The target is a secreted protein with this sequence: MKNWLLAVGLLAIGGQALAAAKPCEELKSEIDAKLKAKGVSGYSLEVVDKGAAGSAKVVGTCDGGRKEIVYSRK

The starting binder is an antibody Fv, its heavy chain (HC) and light chain (LC) each numbered sequentially: VH: EVQLQESGPGLVQPSQSLSITCTVSGFSLTEFFIHWVRQSPGKGLEWLGVIYLNGKTDYNAAFISRLSISKDNSKSQVFFKMNSLQTNDTAIYFCVRSELVYSELTYWGQGTLVTVSA VL: DVLMTQTPLSLPVSLGDQASISCRSSQTLSDGGINYPLEWYLQKPGQSPKLLIYKVSSRASGVPDRFSGSGSGTDFTLKISRVEAADLGVYYCFQSGDTPGTFGGGTKLEIK

All structures and outcomes here are computed rather than measured, so real binding may differ.

## Variant 1: LC I34Y

All told, the LC I34Y variant is predicted to bind about as well as the starting design. In CDR-L1, the isoleucine rests against the target's helical residues L27, I31 and K34. With tyrosine there, the binder shifts and the new ring only grazes target T61. The contacts don't explain why leaving the helix costs so little. The starting design remains the incumbent.

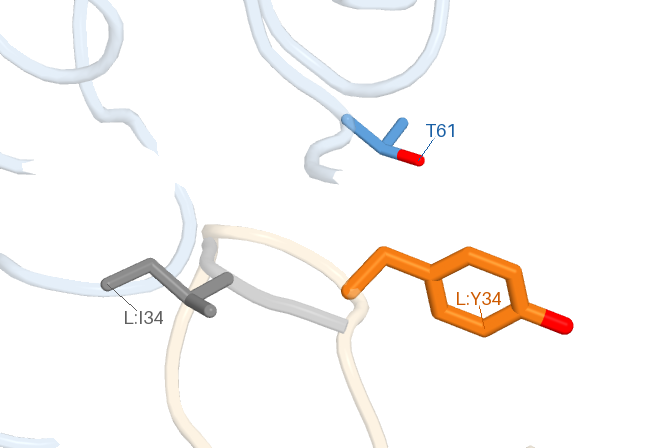
LC I34Y near target T61, with the old binder laid onto the new pose, the old side chain in gray, the new one in orange and target residues in blue. Here and below, any dashes link polar atoms that lie close in one sampled model; the text follows the consensus of the predictions, so the two can differ.

## Variant 2: HC L100V + LC I34Y

HC L100V + LC I34Y makes predicted binding stronger. The smaller valine in CDR-H3 keeps leucine's hydrophobic contact with target V40, and this time the LC tyrosine lies against target L27, I31 and K34. Since the tyrosine alone was neutral, adding valine makes the difference, perhaps by leaving room for the ring to settle on the helix. Whether valine would help alone is untested. Both mutations carry forward in the new incumbent.

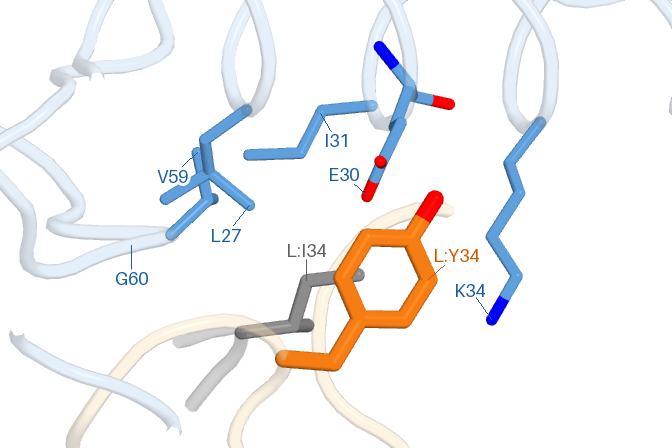
LC I34Y among target L27, E30, I31, K34, V59 and G60.

## Variant 3: HC F33N

Once HC F33N is in the sequence, affinity is expected to be far lower. The CDR-H1 phenylalanine covers target K38 and V40, a good match for lysine's hydrocarbon stem and valine's methyl groups. Small, polar asparagine probably cannot replace that surface, though the variant gives no reliable pose to inspect. The incumbent stays.

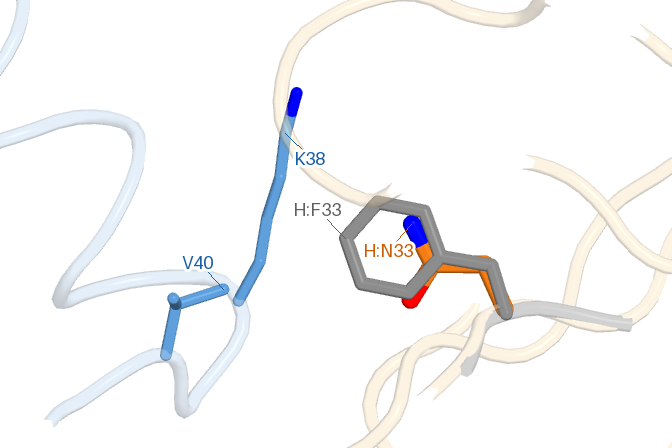
HC F33N beside target K38 and V40, with the variant laid onto the earlier design's pose.

## Variant 4: LC N35T + LC K55R

In a word, the prediction for LC N35T + LC K55R is neutral. Threonine in CDR-L1 skims target V58, V59 and G60, just as the incumbent's asparagine does. In CDR-L2, arginine keeps lysine's positive charge and its faint contact with target V58. The pose moves, but neither swap engages the strand more closely, and neither is kept.

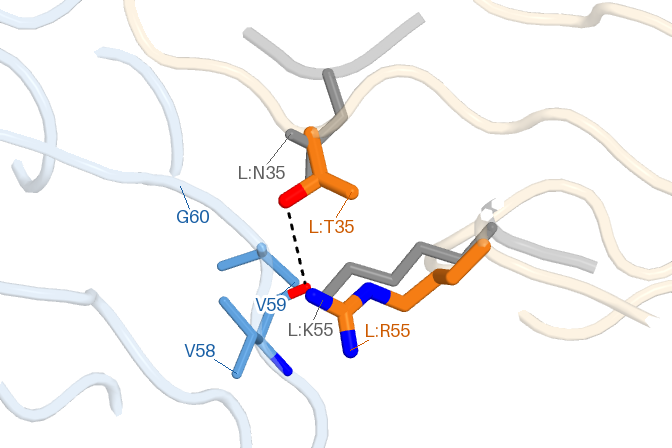
LC N35T + LC K55R alongside target V58, V59 and G60.

## Variant 5: HC V101H + LC N35F

Predicted affinity for the HC V101H + LC N35F variant stays about the same. Histidine in CDR-H3 retains valine's contacts with target V59 and Y71 and adds K57, while phenylalanine turns a glancing approach to target V59 and G60 into closer packing.

However, HC Y102 loses its contacts with target K57 and V58, including a hydrogen bond to the V58 backbone. The gains and losses plausibly cancel, and the incumbent is unchanged.

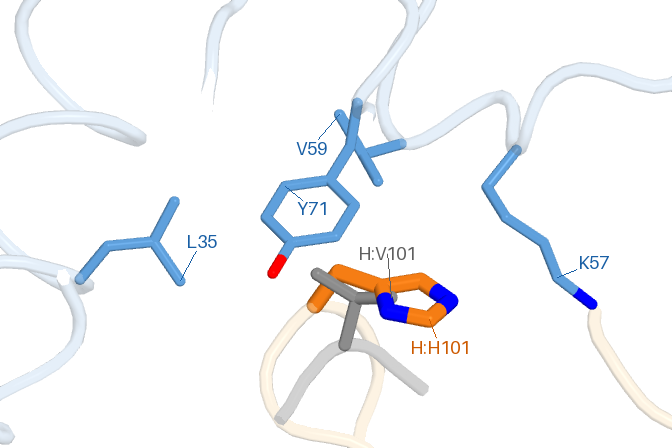
HC V101H with target L35, K57, V59 and Y71.

## Variant 6: LC N35P

Overall, the LC N35P variant is modelled to bind more strongly. Where asparagine only brushes the target strand, proline sits against V59. The pose adjusts, and neighboring LC Y34 gains a hydrogen bond to target E30.

Proline offers a compact nonpolar ring and restricts the backbone, so it may both suit the valine and hold CDR-L1 in a useful shape. This variant becomes the incumbent.

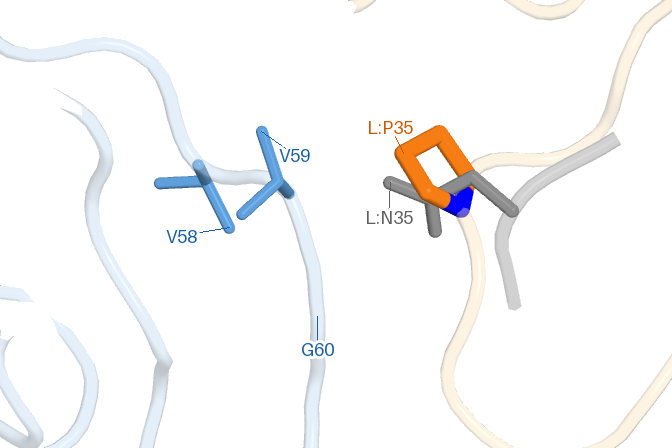
LC N35P next to target V58, V59 and G60.

## Variant 7: HC N54Y

HC N54Y makes computed binding much weaker. The CDR-H2 asparagine hydrogen-bonds to the backbone of target A37 and nestles against K38 and G39, where a helix ends. Such ends tend to expose backbone carbonyls, natural partners for a small amide. Tyrosine, probably too long for that role, keeps only the G39 contact in a shifted pose and is dropped.

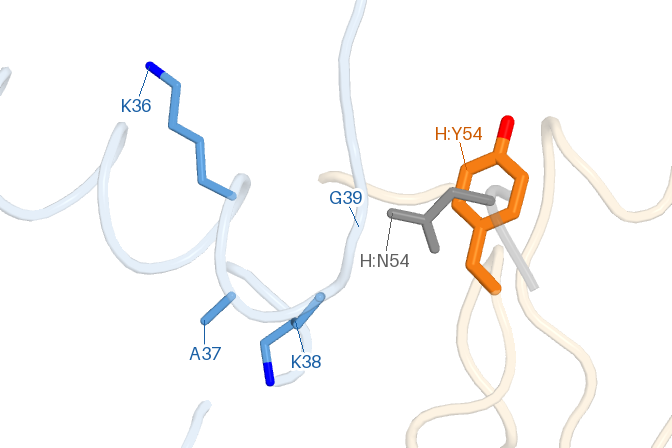
HC N54Y by target K36, A37, K38 and G39.

## Variant 8: HC Y102W + LC G32Y

With HC Y102W + LC G32Y in place, expected affinity is far lower. In the incumbent, HC Y102 leans on target K57 and hydrogen-bonds to the V58 backbone, while LC G32 hardly reaches target A19.

The variant has no dependable pose. Losing the tyrosine hydroxyl could matter, as could replacing a flexible glycine with a bulky ring, but the effects can't be separated. Neither mutation is kept.

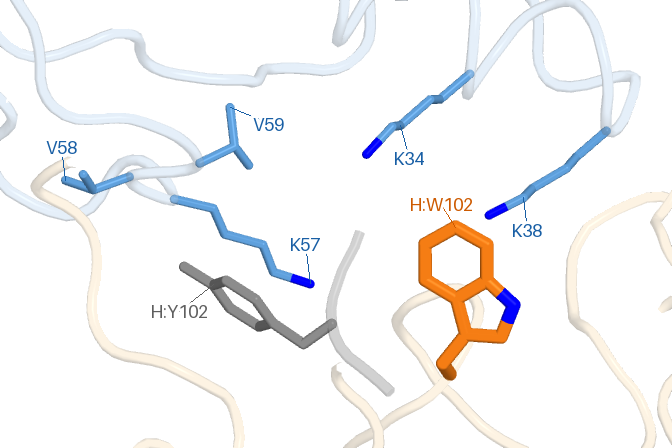
HC Y102W near target K34, K38, K57, V58 and V59, with the variant laid onto the earlier design's pose.

## Variant 9: HC N54D

The one-word forecast for HC N54D is worse. Aspartate is nearly asparagine's shape but lacks its hydrogen bond donor, which likely explains why the bond to the target A37 backbone disappears. Contact with target K38 goes too, leaving G39.

As the pose shifts, LC Y34 loses a hydrogen bond to target K34, and the backbone of HC E31 gains one to target R73. That apparently doesn't compensate, and asparagine stays.

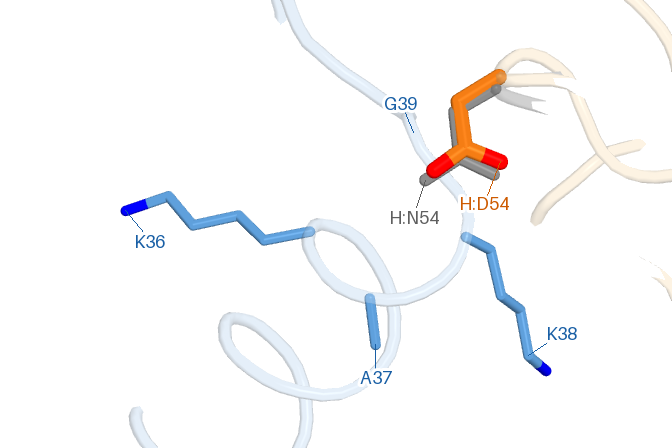
HC N54D with target K36, A37, K38 and G39.

## Variant 10: HC Y52D

Predicted affinity for the HC Y52D variant drops sharply. This CDR-H2 tyrosine lies against target K38. An acid might seem a natural partner for lysine, yet no trustworthy pose emerges. The position probably needs a broad surface for the lysine to rest on more than it needs an opposite charge. The incumbent holds.

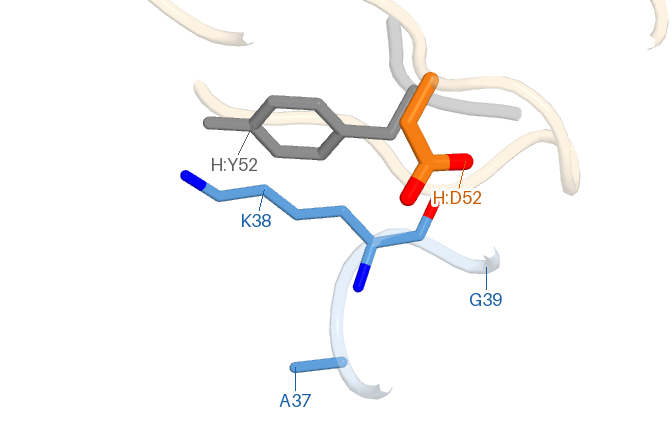
HC Y52D near target A37, K38 and G39, with the variant laid onto the earlier design's pose.

## Variant 11: HC L53W + HC Y102P

Taken together, HC L53W + HC Y102P gives a variant predicted to bind far more weakly. HC L53 normally shares a backbone-to-backbone hydrogen bond with target K38 and covers G39 and V40, while HC Y102 engages target K57 and the V58 backbone.

The variant can't be placed with confidence. Tryptophan may crowd the target loop, or proline may disrupt CDR-H3 and its hold on the strand. Both are discarded.

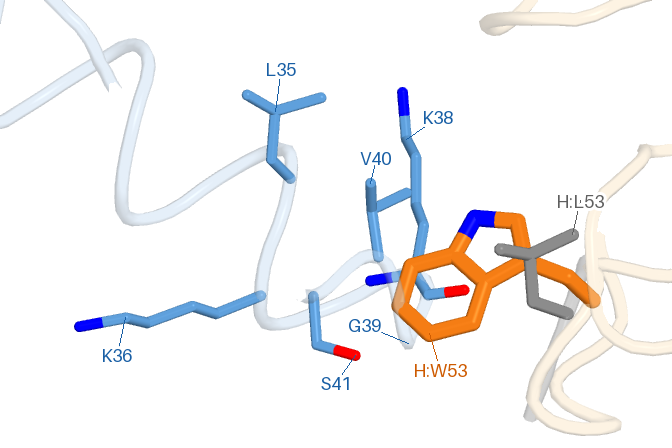
HC L53W among target L35, K36, K38, G39, V40 and S41, with the variant laid onto the earlier design's pose.

## Variant 12: HC Y52V

HC Y52V makes modelled binding weaker. Valine still meets target K38, though in an altered pose, and the penalty is smaller than with aspartate. This suggests that a nonpolar side chain does part of the job, while tyrosine's long, flat face does it better. The incumbent keeps its tyrosine.

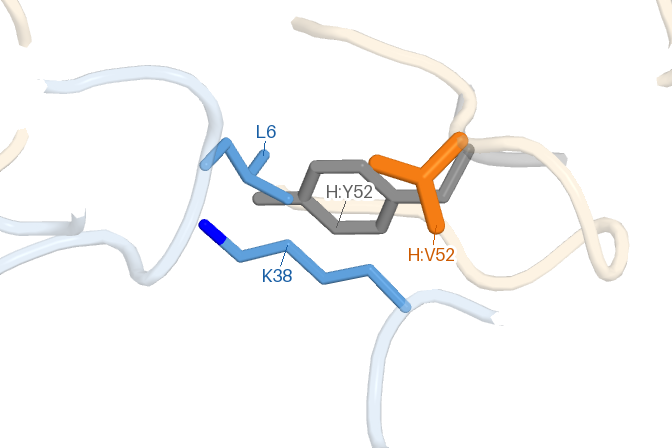
HC Y52V with target L6 and K38, the old binder laid onto the new pose.

## Variant 13: HC N54Q

Once HC N54Q is introduced, computed affinity is much lower. Glutamine carries the same amide as asparagine, one methylene farther out. Even so, the binder moves, the target A37 hydrogen bond and K38 contact vanish, and only G39 remains. Read alongside aspartate, this implies that the site needs both the amide and its short reach. The mutation is dropped.

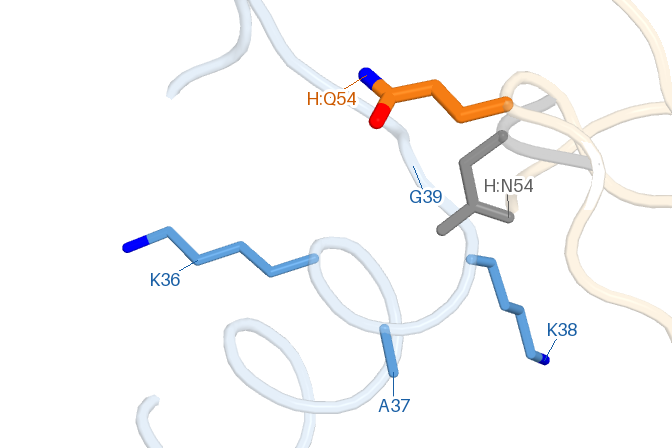
HC N54Q beside target K36, A37, K38 and G39.

## Variant 14: LC Y34D

Summed up briefly, the prediction for LC Y34D is far worse. The incumbent's tyrosine spreads over target L27, E30 and I31 and hydrogen-bonds to E30 and K34. Aspartate merely grazes target T61 in a changed pose. LC G33 also loses its backbone hydrogen bond with T61, and LC P35 comes off target V59.

A short, charged side chain probably suits neither the hydrophobic patch nor the nearby glutamate. Tyrosine stays.

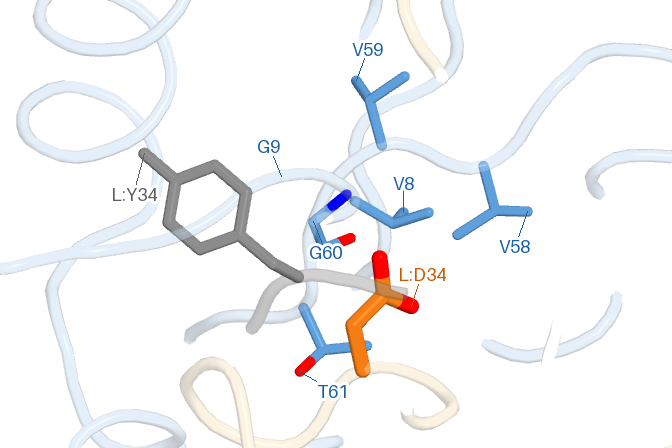
LC Y34D near target V58, V59, G60 and T61, with the old binder laid onto the new pose.

## Variant 15: HC N54K + HC V100I

Predicted affinity for the HC N54K + HC V100I variant falls steeply. Isoleucine preserves valine's contact with target V40. Lysine, in a shifted pose, retains target G39 but gives up K38 and the A37 hydrogen bond. Earlier results at HC 54 make lysine the likelier cause, though this pair doesn't isolate it. Neither carries forward.

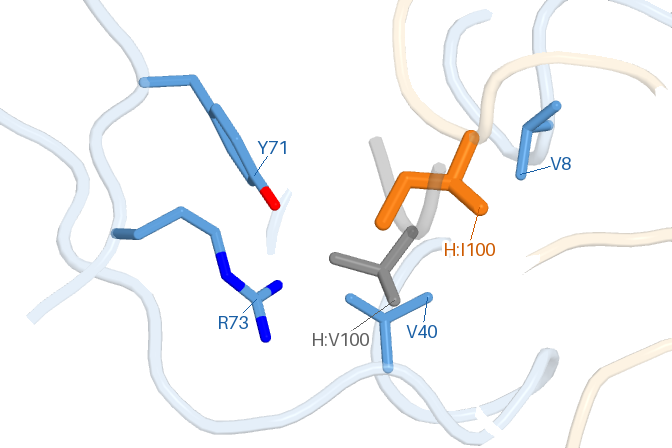
HC V100I with target V8, V40, Y71 and R73.

## Variant 16: LC G32E

On balance, the LC G32E variant is expected to bind much as the incumbent does. Glycine makes only passing contact with target A19, and after a change in pose, glutamate just brushes K22 and L27. No salt bridge to that lysine appears, so the charge seems to add little at this edge of the interface. Glycine remains.

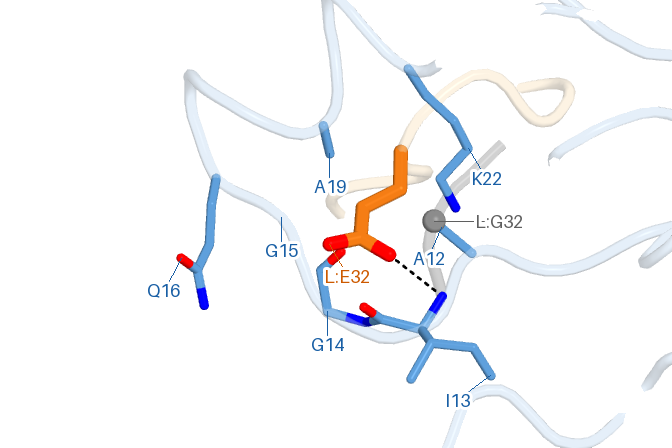
LC G32E near target Q16, A19 and K22.

## Variant 17: HC S103E

HC S103E strengthens predicted binding. The CDR-H3 serine has no consistent target contact, whereas the longer glutamate forms a salt bridge with target K38. That lysine already lies against HC F33 and HC Y52, which may hold it in place for charge pairing.

The pose shifts, costing HC E99 its salt bridge with target K57 and HC V101 its contact with target V59. The new pairing appears to outweigh those losses, and the variant becomes the incumbent.

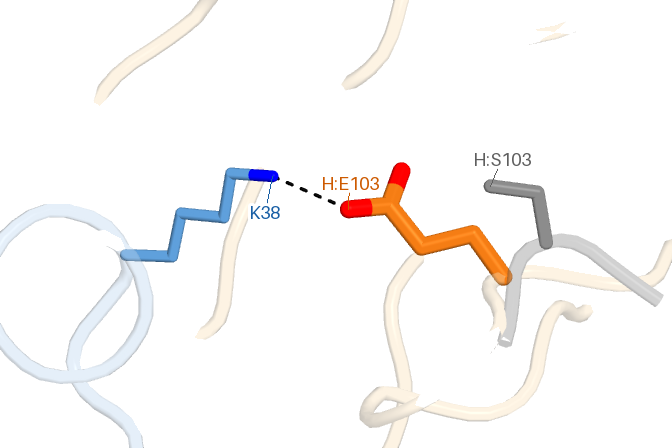
HC S103E and target K38.

## Variant 18: HC Y52I + HC Y102N

With HC Y52I + HC Y102N in the sequence, modelled affinity is far lower. HC Y52 had supported target K38, while HC Y102 lay along target K57 and V58 and hydrogen-bonded to the V58 backbone. Removing both rings presumably weakens the hold on helix and strand alike, but with no credible pose and two changes at once, the blame can't be divided. The incumbent stands.

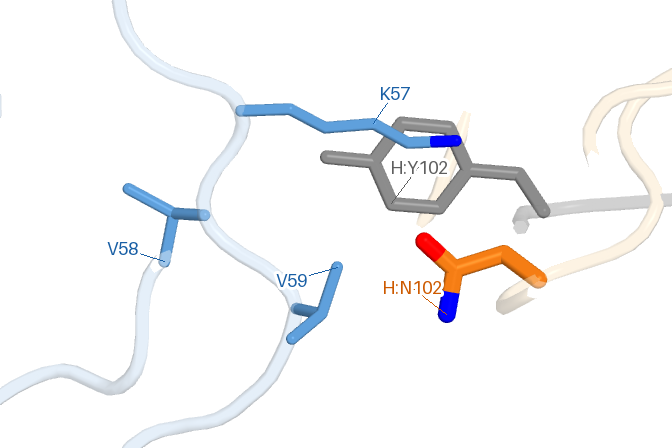
HC Y102N by target K57, V58 and V59.

## The final design

The best design is variant 17, which carries HC L100V + HC S103E + LC I34Y + LC N35P. It has a confidently modelled interface and is predicted to bind far better than the start.

Its sequence is: VH: EVQLQESGPGLVQPSQSLSITCTVSGFSLTEFFIHWVRQSPGKGLEWLGVIYLNGKTDYNAAFISRLSISKDNSKSQVFFKMNSLQTNDTAIYFCVRSEVVYEELTYWGQGTLVTVSA VL: DVLMTQTPLSLPVSLGDQASISCRSSQTLSDGGYPYPLEWYLQKPGQSPKLLIYKVSSRASGVPDRFSGSGSGTDFTLKISRVEAADLGVYYCFQSGDTPGTFGGGTKLEIK

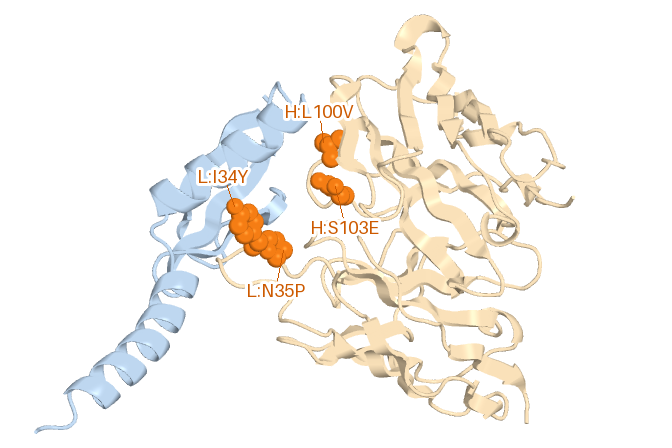
The whole final complex, with the target in pale blue, the binder in pale orange and side chains that differ from the start as orange spheres.

## What this target wants

The predictions favor a binder that surrounds target K38 and the adjoining loop. That means aromatic rings at HC 33 and HC 52, glutamate at HC 103 to pair with the charge, and a backbone hydrogen bond from HC L53. Asparagine at HC 54 reaches the target A37 backbone as no tested replacement does, and a compact valine at HC 100 suits target V40.

Along the target's strands, the favored design sets HC V101 against K57 and Y71, HC Y102 against K57 and V58, and LC P35 against V59. HC Y102 and LC G33 add hydrogen bonds to the backbones of target V58 and T61. Every variant replacing HC Y102 fares far worse, though each also carries another mutation. On the target helix, LC 34 is best served by a large, mostly hydrophobic side chain: in the company of HC V100 and LC P35, tyrosine covers target L27 and I31 and hydrogen-bonds to E30.

The predictions argue against trading interface aromatics for small or polar residues, and against even conservative changes at HC 54. A nearby lysine is not reason enough to add an acid, since aspartate is disfavored at HC 52, HC 54 and LC 34. The charge that helps replaces an idle side chain and reaches a lysine the binder already holds.